# Mutating a helical minibinder against a GntR family regulator

The target is a GntR family transcriptional regulator from Anaerococcus.

Target sequence: MEDRSVNNEIRNFVAKNIINNFLKNGDKFYDKEFLINKFRVNPSYVDKTYQRLLDEDLIEAKSDYYYMKIDENKRNALIVEFANGYLNEFLKNMNSIGITNEGVYDFVSLRMNANG

Starting binder sequence: SDPAMNARIKMLGIMLILQEMAAQGDAEKAAKTLKGVTAVVIKQLREEAEDEEEKEEAEEAVEEIEENKNEVMEQFEEMAKEQKAEQ

Modelled complex:
Amino acid sequence: MEDRSVNNEIRNFVAKNIINNFLKNGDKFYDKEFLINKFRVNPSYVDKTYQRLLDEDLIEAKSDYYYMKIDENKRNALIVEFANGYLNEFLKNMNSIGITNEGVYDFVSLRMNANG
Amino acid sequence: SDPAMNARIKMLGIMLILQEMAAQGDAEKAAKTLKGVTAVVIKQLREEAEDEEEKEEAEEAVEEIEENKNEVMEQFEEMAKEQKAEQ
């Protein structure tokens, strides 16, 4: 997991741009030179990122370029993926100071009602 | 079980964030996102349930999640109508 941190960094950047609608279906995906320069990685890491995105069906190859292949289901799945990661870290931290998952549930429920 | 409780907490947190989005004038987007994300969370919770006890806990959580989602969806849809009328 830690050994793939650069690939996770690029993928997280892409996923967040999908979630925020900065990258939309049909948009031209970032070319290799842009990703190399932005993330300061060797070309092989960019190739691995392209393959990962292809495997997840988030981009598709057309001619010499990659294009975004996004629908609402994929966007929502990415939102849930990131929410799961953030939730796991949050719960771990709360548990470390003695707050149970049920205690967290109660707190969040009160907060949701206060915003309503 | 932990999966059912985690789904409940996740959905409440998402609803809290989407309530802020709706208050900022994006209630239609908040409603569409809530509907789609709820479907993903429920599907994943059901897929994680392996034995009968886990399935019962998952369905209890689904019932709570759906009830909360319906209440919040009604709020968002009303706000969206008002926001469109203001344009």

All structures and binding effects described here are predicted by computation, and none has been measured.

(1) The likely effect of the binder mutations N6H, K29Q and E56K is that predicted binding gets neither stronger nor weaker. On helix 1, N6 only grazes target L87, L91 and N101, whereas the larger H6 rests against L91. Q29 removes a positive charge near target R75, and position 56 has no lasting target contact with either side chain. Relieving a repulsion sounds useful, but the combination brings no net gain, so the starting design remains the current lead.

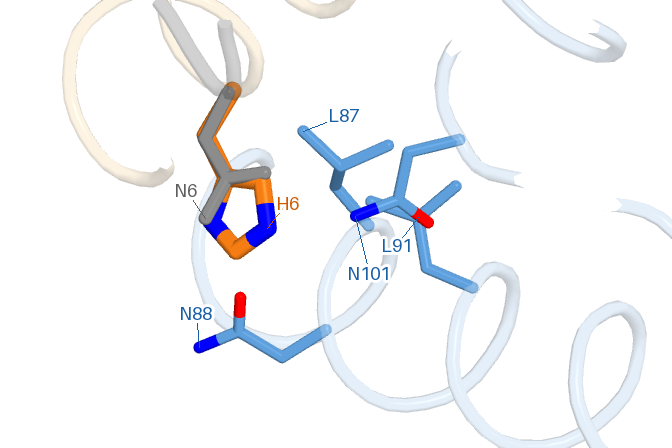
N6H beside target L87, N88, L91 and N101, with the old side chain gray, the new one orange and target residues blue. Only one of the repeated predictions is pictured each time, with dashes for its possible hydrogen bonds; only those that persist from model to model count as bonds in the text.

(2) Taken together, R8P and V37I appear to strongly disfavor predicted binding. In the current lead, R8 lies against target Y105, and V37 on helix 2 meets target N76, I79 and V80. The variant cannot be placed reliably on the target, so its contacts are unknown. Proline lacks the backbone NH that a helix uses for hydrogen bonding and may distort helix 1, while isoleucine may crowd a site that fits valine. Neither is kept.

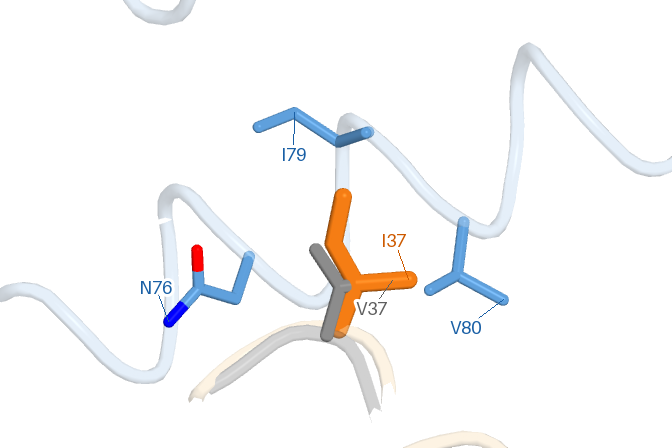
V37I laid onto the earlier design's pose, with target N76, I79 and V80.

(3) The N6H, K10L variant's predicted affinity for the target increases. Binder K10 touches target A83 and hydrogen-bonds to N84; L10 gives up that bond and sits against A83 and L87, a nonpolar patch that should suit leucine. H6 now hydrogen-bonds to target N84 and N88 and also contacts L87, while binder V40 picks up target A77. Histidine makes no such bonds in variant 1, so the two mutations may cooperate, with one taking over the polar role that the other abandons. This variant becomes the current lead.

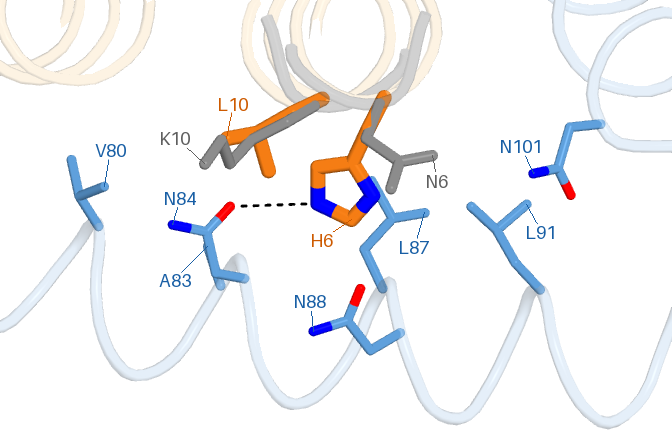
K10L and N6H with target V80, A83, N84, L87, N88, L91 and N101.

(4) All told, the L10Y, L16K, Q44S, E64R variant is predicted to bind the target far more weakly. No dependable binding arrangement emerges. Tyrosine may be too large for the place of L10 against target A83 and L87, and K16 would bring a positive charge to target R111, which L16 touches along with M112. E64R replaces the glutamate that hydrogen-bonds to target Y105, and Q44S shortens a side chain at the edge of target V80 and N84. Any of these could contribute, and the current lead stands.

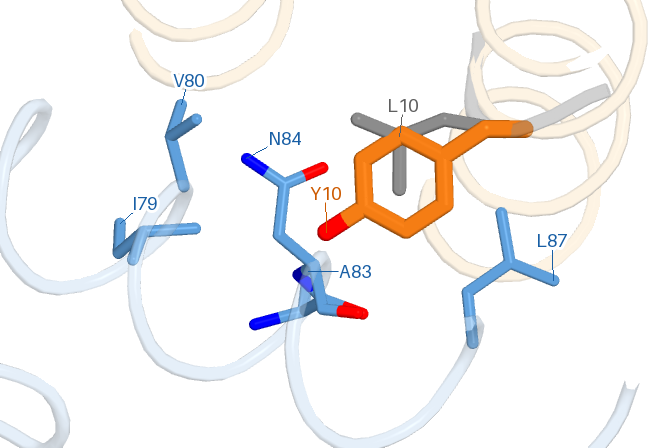
L10Y laid onto the earlier design's pose, with target I79, V80, A83, N84 and L87.

(5) Swapping in D2E, N68K and Q75E is expected to leave the design an about equally good binder. The longer E2 reaches target N101 with a hydrogen bond, and K68 leans on target M112, where neither original residue has a lasting contact. Position 75 stays out of the interface. Binder M5 gains target N101, but Q19 loses a hydrogen bond to target N115 and E64 loses its packing against target Y105. The gains and losses may cancel, and the mutations are not carried forward.

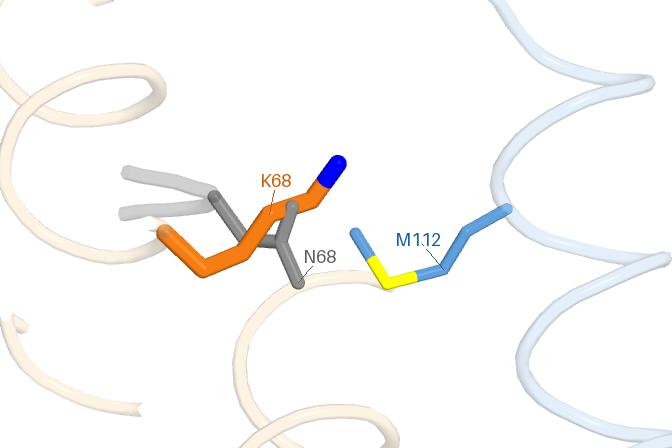
N68K with target M112.

(6) The likely effect of H6N, R8Y and Q44I is that predicted binding gets much weaker. The variant has no well-defined position on the target. Returning to asparagine probably forfeits the hydrogen bonds from H6 to target N84 and N88. Y8 puts a rigid ring where flexible arginine lies against target Y105, and I44 puts a branched, nonpolar group near target V80 and N84. Their separate effects are unknown, and the current lead is unchanged.

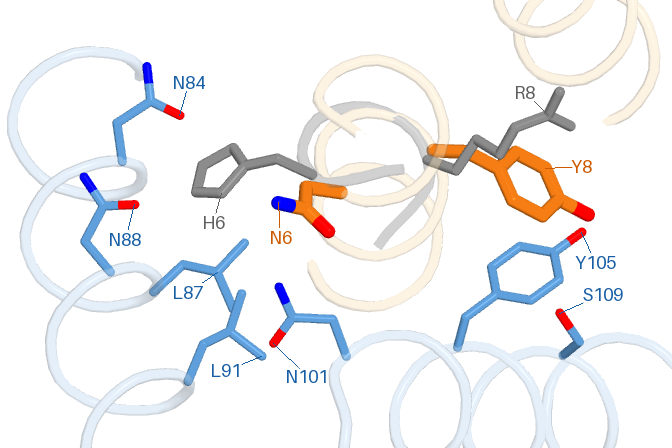
H6N and R8Y laid onto the earlier design's pose, with target N84, L87, N88, L91, N101, Y105 and S109.

(7) As a set, M15Y, V40F and Q75S appear to disfavor predicted binding. Y15 keeps the contact of M15 with target M112, and position 75 again makes no steady contact. F40 retains target A77 and V80 but loses N76, and the hydrogen bond from binder Q19 to target N115 disappears. Compact valine may fit this stretch of target helix better than a phenyl ring does, although M15Y could share the blame. The variant is set aside.

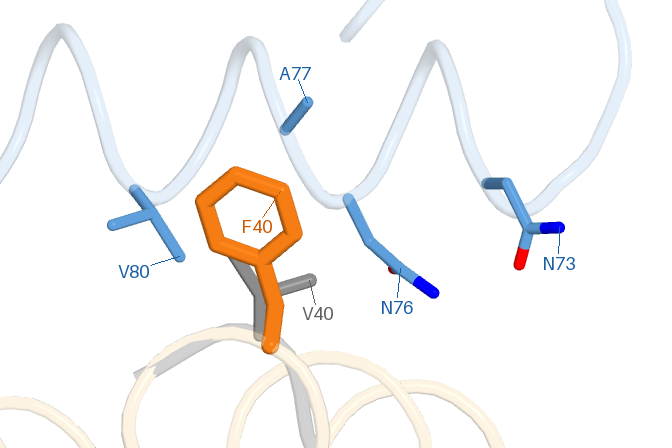
V40F with target N73, N76, A77 and V80.

(8) The R8F, G36A variant's computed affinity for the target decreases sharply. Its placement is too uncertain to assign contacts. Phenylalanine could in principle stack with target Y105, but it lacks the flexible chain and positive charge with which R8 can meet an aromatic ring. A36 adds a methyl group where glycine just skims target N76, so crowding is also possible. The current lead keeps R8 and G36.

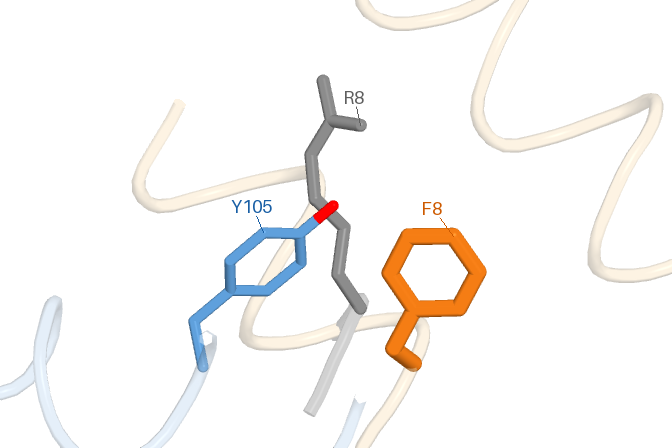
R8F with target Y105.

(9) All told, the D2E, L16M, K29Q, N68K variant is predicted to bind the target more strongly. E2 hydrogen-bonds to target N101, and K68 contacts target M112 while also hydrogen-bonding to N113. M16 lies against target M112, where L16 touches both R111 and M112, and Q29 brushes target R75. As in variant 5, binder M5 gains target N101, Q19 loses its bond to target N115, and E64 loses its packing on target Y105. The bond to N113 is absent from that earlier variant and may help, but no single mutation can be credited. All four enter the current lead.

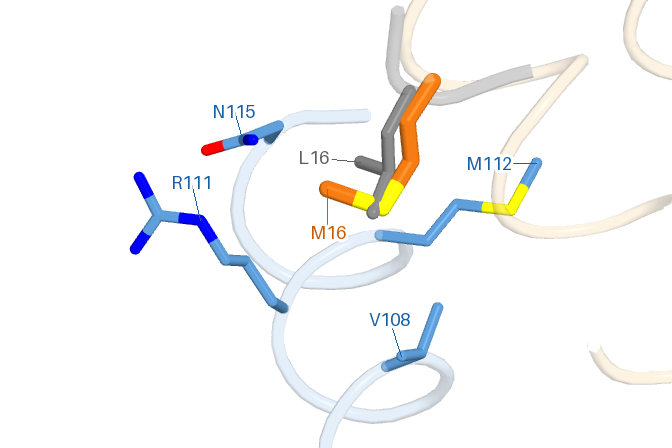
L16M with target V108, R111, M112 and N115.

(10) Swapping in L10F, Q29N and G36L is expected to leave the design a far weaker binder. The modelled complex is unreliable. In the current lead, L10 nestles against target A83, N84 and L87, while Q29 and G36 only graze target R75 and N76, respectively. Phenylalanine is nonpolar like leucine, so any harm at position 10 would more likely come from its size and shape. Leucine at position 36 may also need more room than is available. None of these mutations is retained.

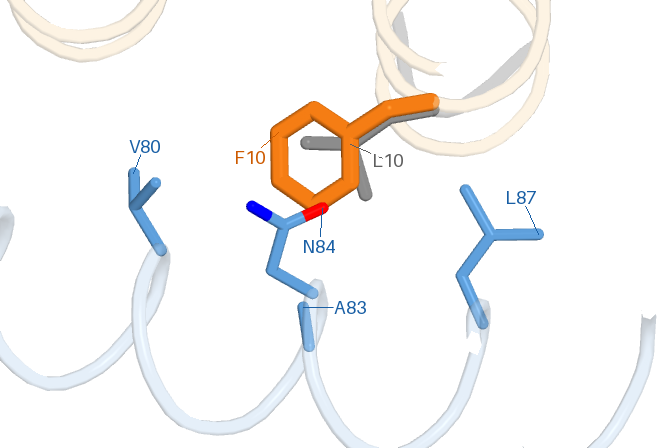
L10F with target V80, A83, N84 and L87.

(11) The likely effect of M15S and Q44G is that modelled binding gets much weaker. No convincing bound structure results. Serine is probably too short and polar to replace M15 against target M112. Q44 makes only glancing contact with target V80 and N84, but glycine in its place could destabilize helix 2, which carries the interface valines. The current lead stays as it is.

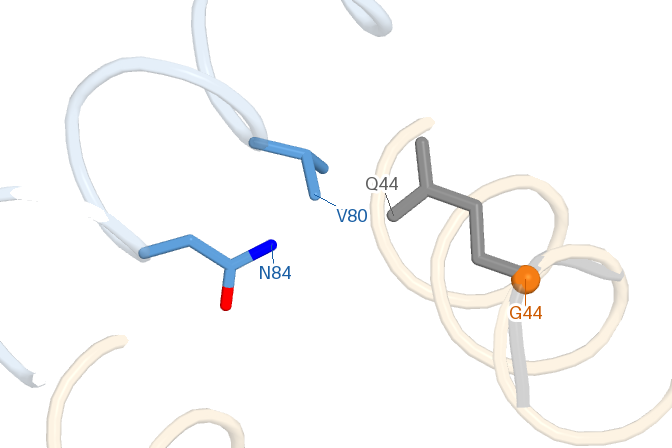
Q44G laid onto the earlier design's pose, with target V80 and N84.

(12) Taken as a pair, R8V and L10R appear to strongly disfavor predicted binding. The variant finds no settled position. Valine is short, favors helices less than arginine does, and may not reach target Y105. R10 brings a bulky charged group to target A83 and L87. Since the starting design accommodates lysine there, positive charge alone is an unlikely explanation. Both mutations are dropped.

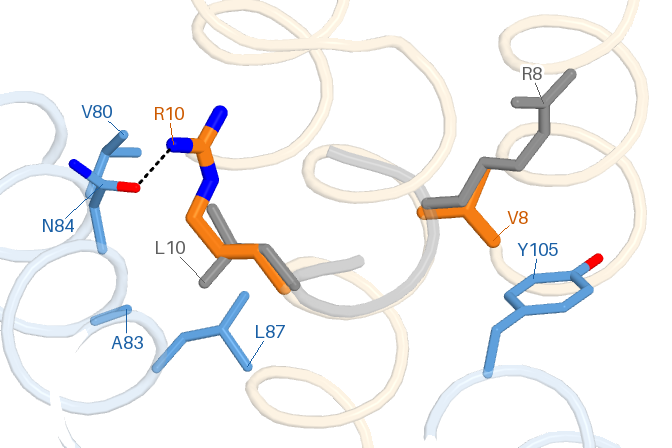
L10R and R8V with target V80, A83, N84, L87 and Y105.

(13) The L10D, M16R variant's predicted affinity for the target decreases greatly. Its contacts cannot be trusted, but both mutations put a charge where a nonpolar side chain meets the target. Aspartate would cover target A83 and L87 poorly and is costly to remove from water. R16 would lie by target M112, close to the like charge of R111. Either could account for the loss, and the current lead is retained.

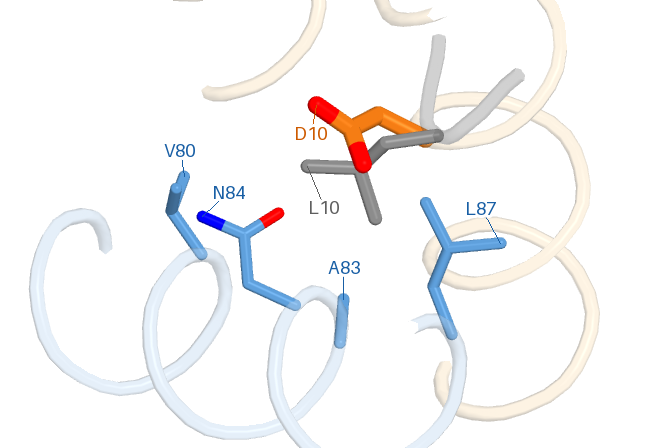
L10D with target V80, A83, N84 and L87.

(14) Overall, the Q19D, V40N variant is predicted to bind the target more weakly. D19 loses the light touch of Q19 on target M112. V40 spans target N76, A77 and V80, whereas N40 keeps only V80. Together with variant 7, this suggests that position 40 suits a small nonpolar side chain, though neither variant isolates it. The mutations are not adopted.

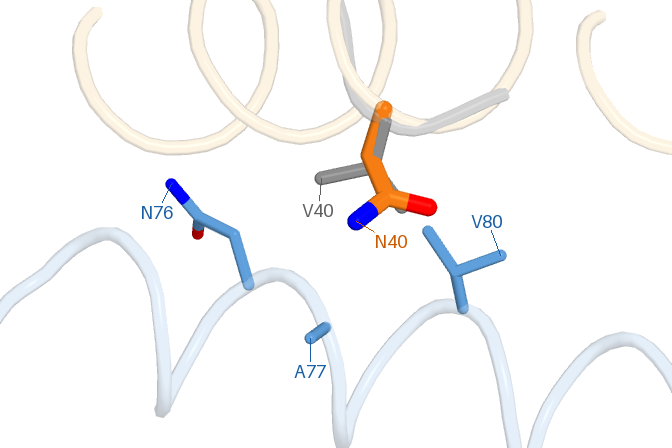
V40N with target N76, A77 and V80.

(15) Swapping in R8K, I17A and D51T is expected to make the design a stronger binder. K8 lies against target Y105 as arginine does, preserving a long, positively charged side chain beside the ring. Position 17 on helix 1 and position 51 in a loop have no lasting target contact before or after, and binder H6 loses its packing against target N88. The contacts do not explain the gain. All three mutations pass into the current lead.

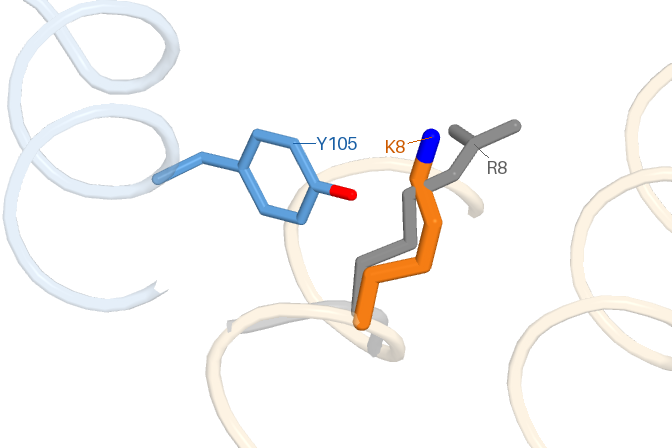
R8K with target Y105.

(16) The likely effect of M16L and E57D is that predicted binding stays about the same. In the current lead, M16 touches both target R111 and M112, and L16 does likewise. Position 57 stays out of the interface, while binder Q19 regains its hydrogen bond to target N115. Leucine and methionine thus seem nearly interchangeable here, which cautions against crediting L16M for the gain in variant 9. The current lead keeps M16 and E57.

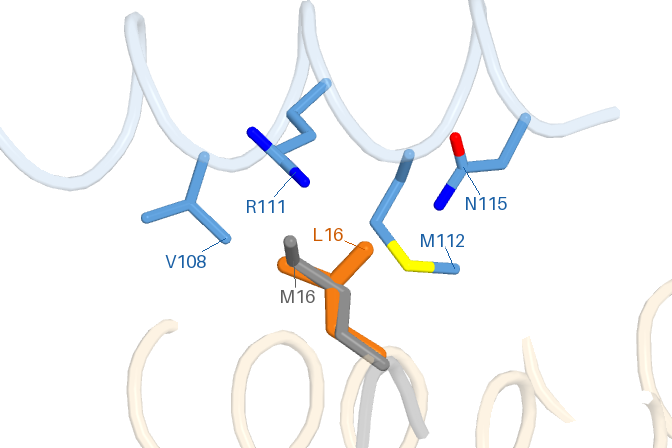
M16L with target V108, R111, M112 and N115.

The best design overall is variant 15, which is predicted to bind far better than the start and has a confidently modelled interface. It carries D2E, N6H, R8K, K10L, L16M, I17A, K29Q, D51T and N68K.

Final binder sequence: SEPAMHAKILMLGIMMALQEMAAQGDAEQAAKTLKGVTAVVIKQLREEAETEEEKEEAEEAVEEIEEKKNEVMEQFEEMAKEQKAEQ

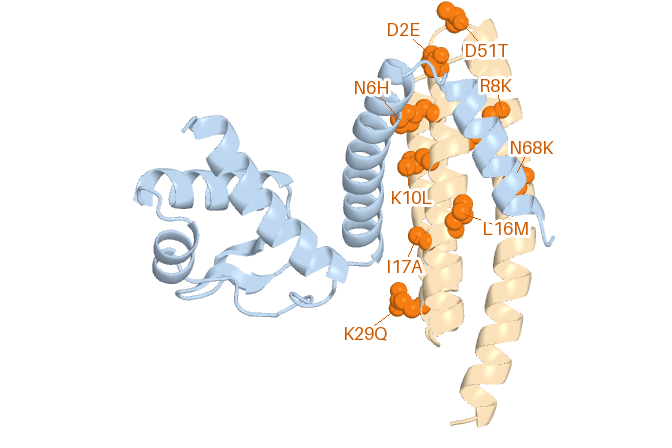
The whole final complex, with the target pale blue, the binder pale orange and side chains that differ from the start as orange spheres.

The predictions favor a binder whose first helix presents aliphatic side chains to two target patches. L10 and I14 cover target A83, with L10 extending to N84 and L87. L12, M15 and a methionine or leucine at position 16 gather around target M112, and I9 bridges from target L87 and L91 to V104 and Y105. On helix 2, the compact V37, V40 and V41 surround target V80. Target Y105 is also met by binder M5 and L12, a lysine or arginine at position 8, and a hydrogen bond from E64. Further hydrogen bonds run from H6 to target N84 and from E2 to target N101. Binder M5, I9, L12, I14 and V41 are never mutated, so their roles are inferred from contacts alone.

The predictions disfavor variants with proline, valine or an aromatic ring at binder position 8; an aromatic ring, arginine or aspartate at 10; a positive charge at 16; or phenylalanine or asparagine at 40. Variants replacing M15, G36 or Q44 also fare poorly. Because all of these mutations come in combination with others, each is a reason for caution rather than an isolated cause.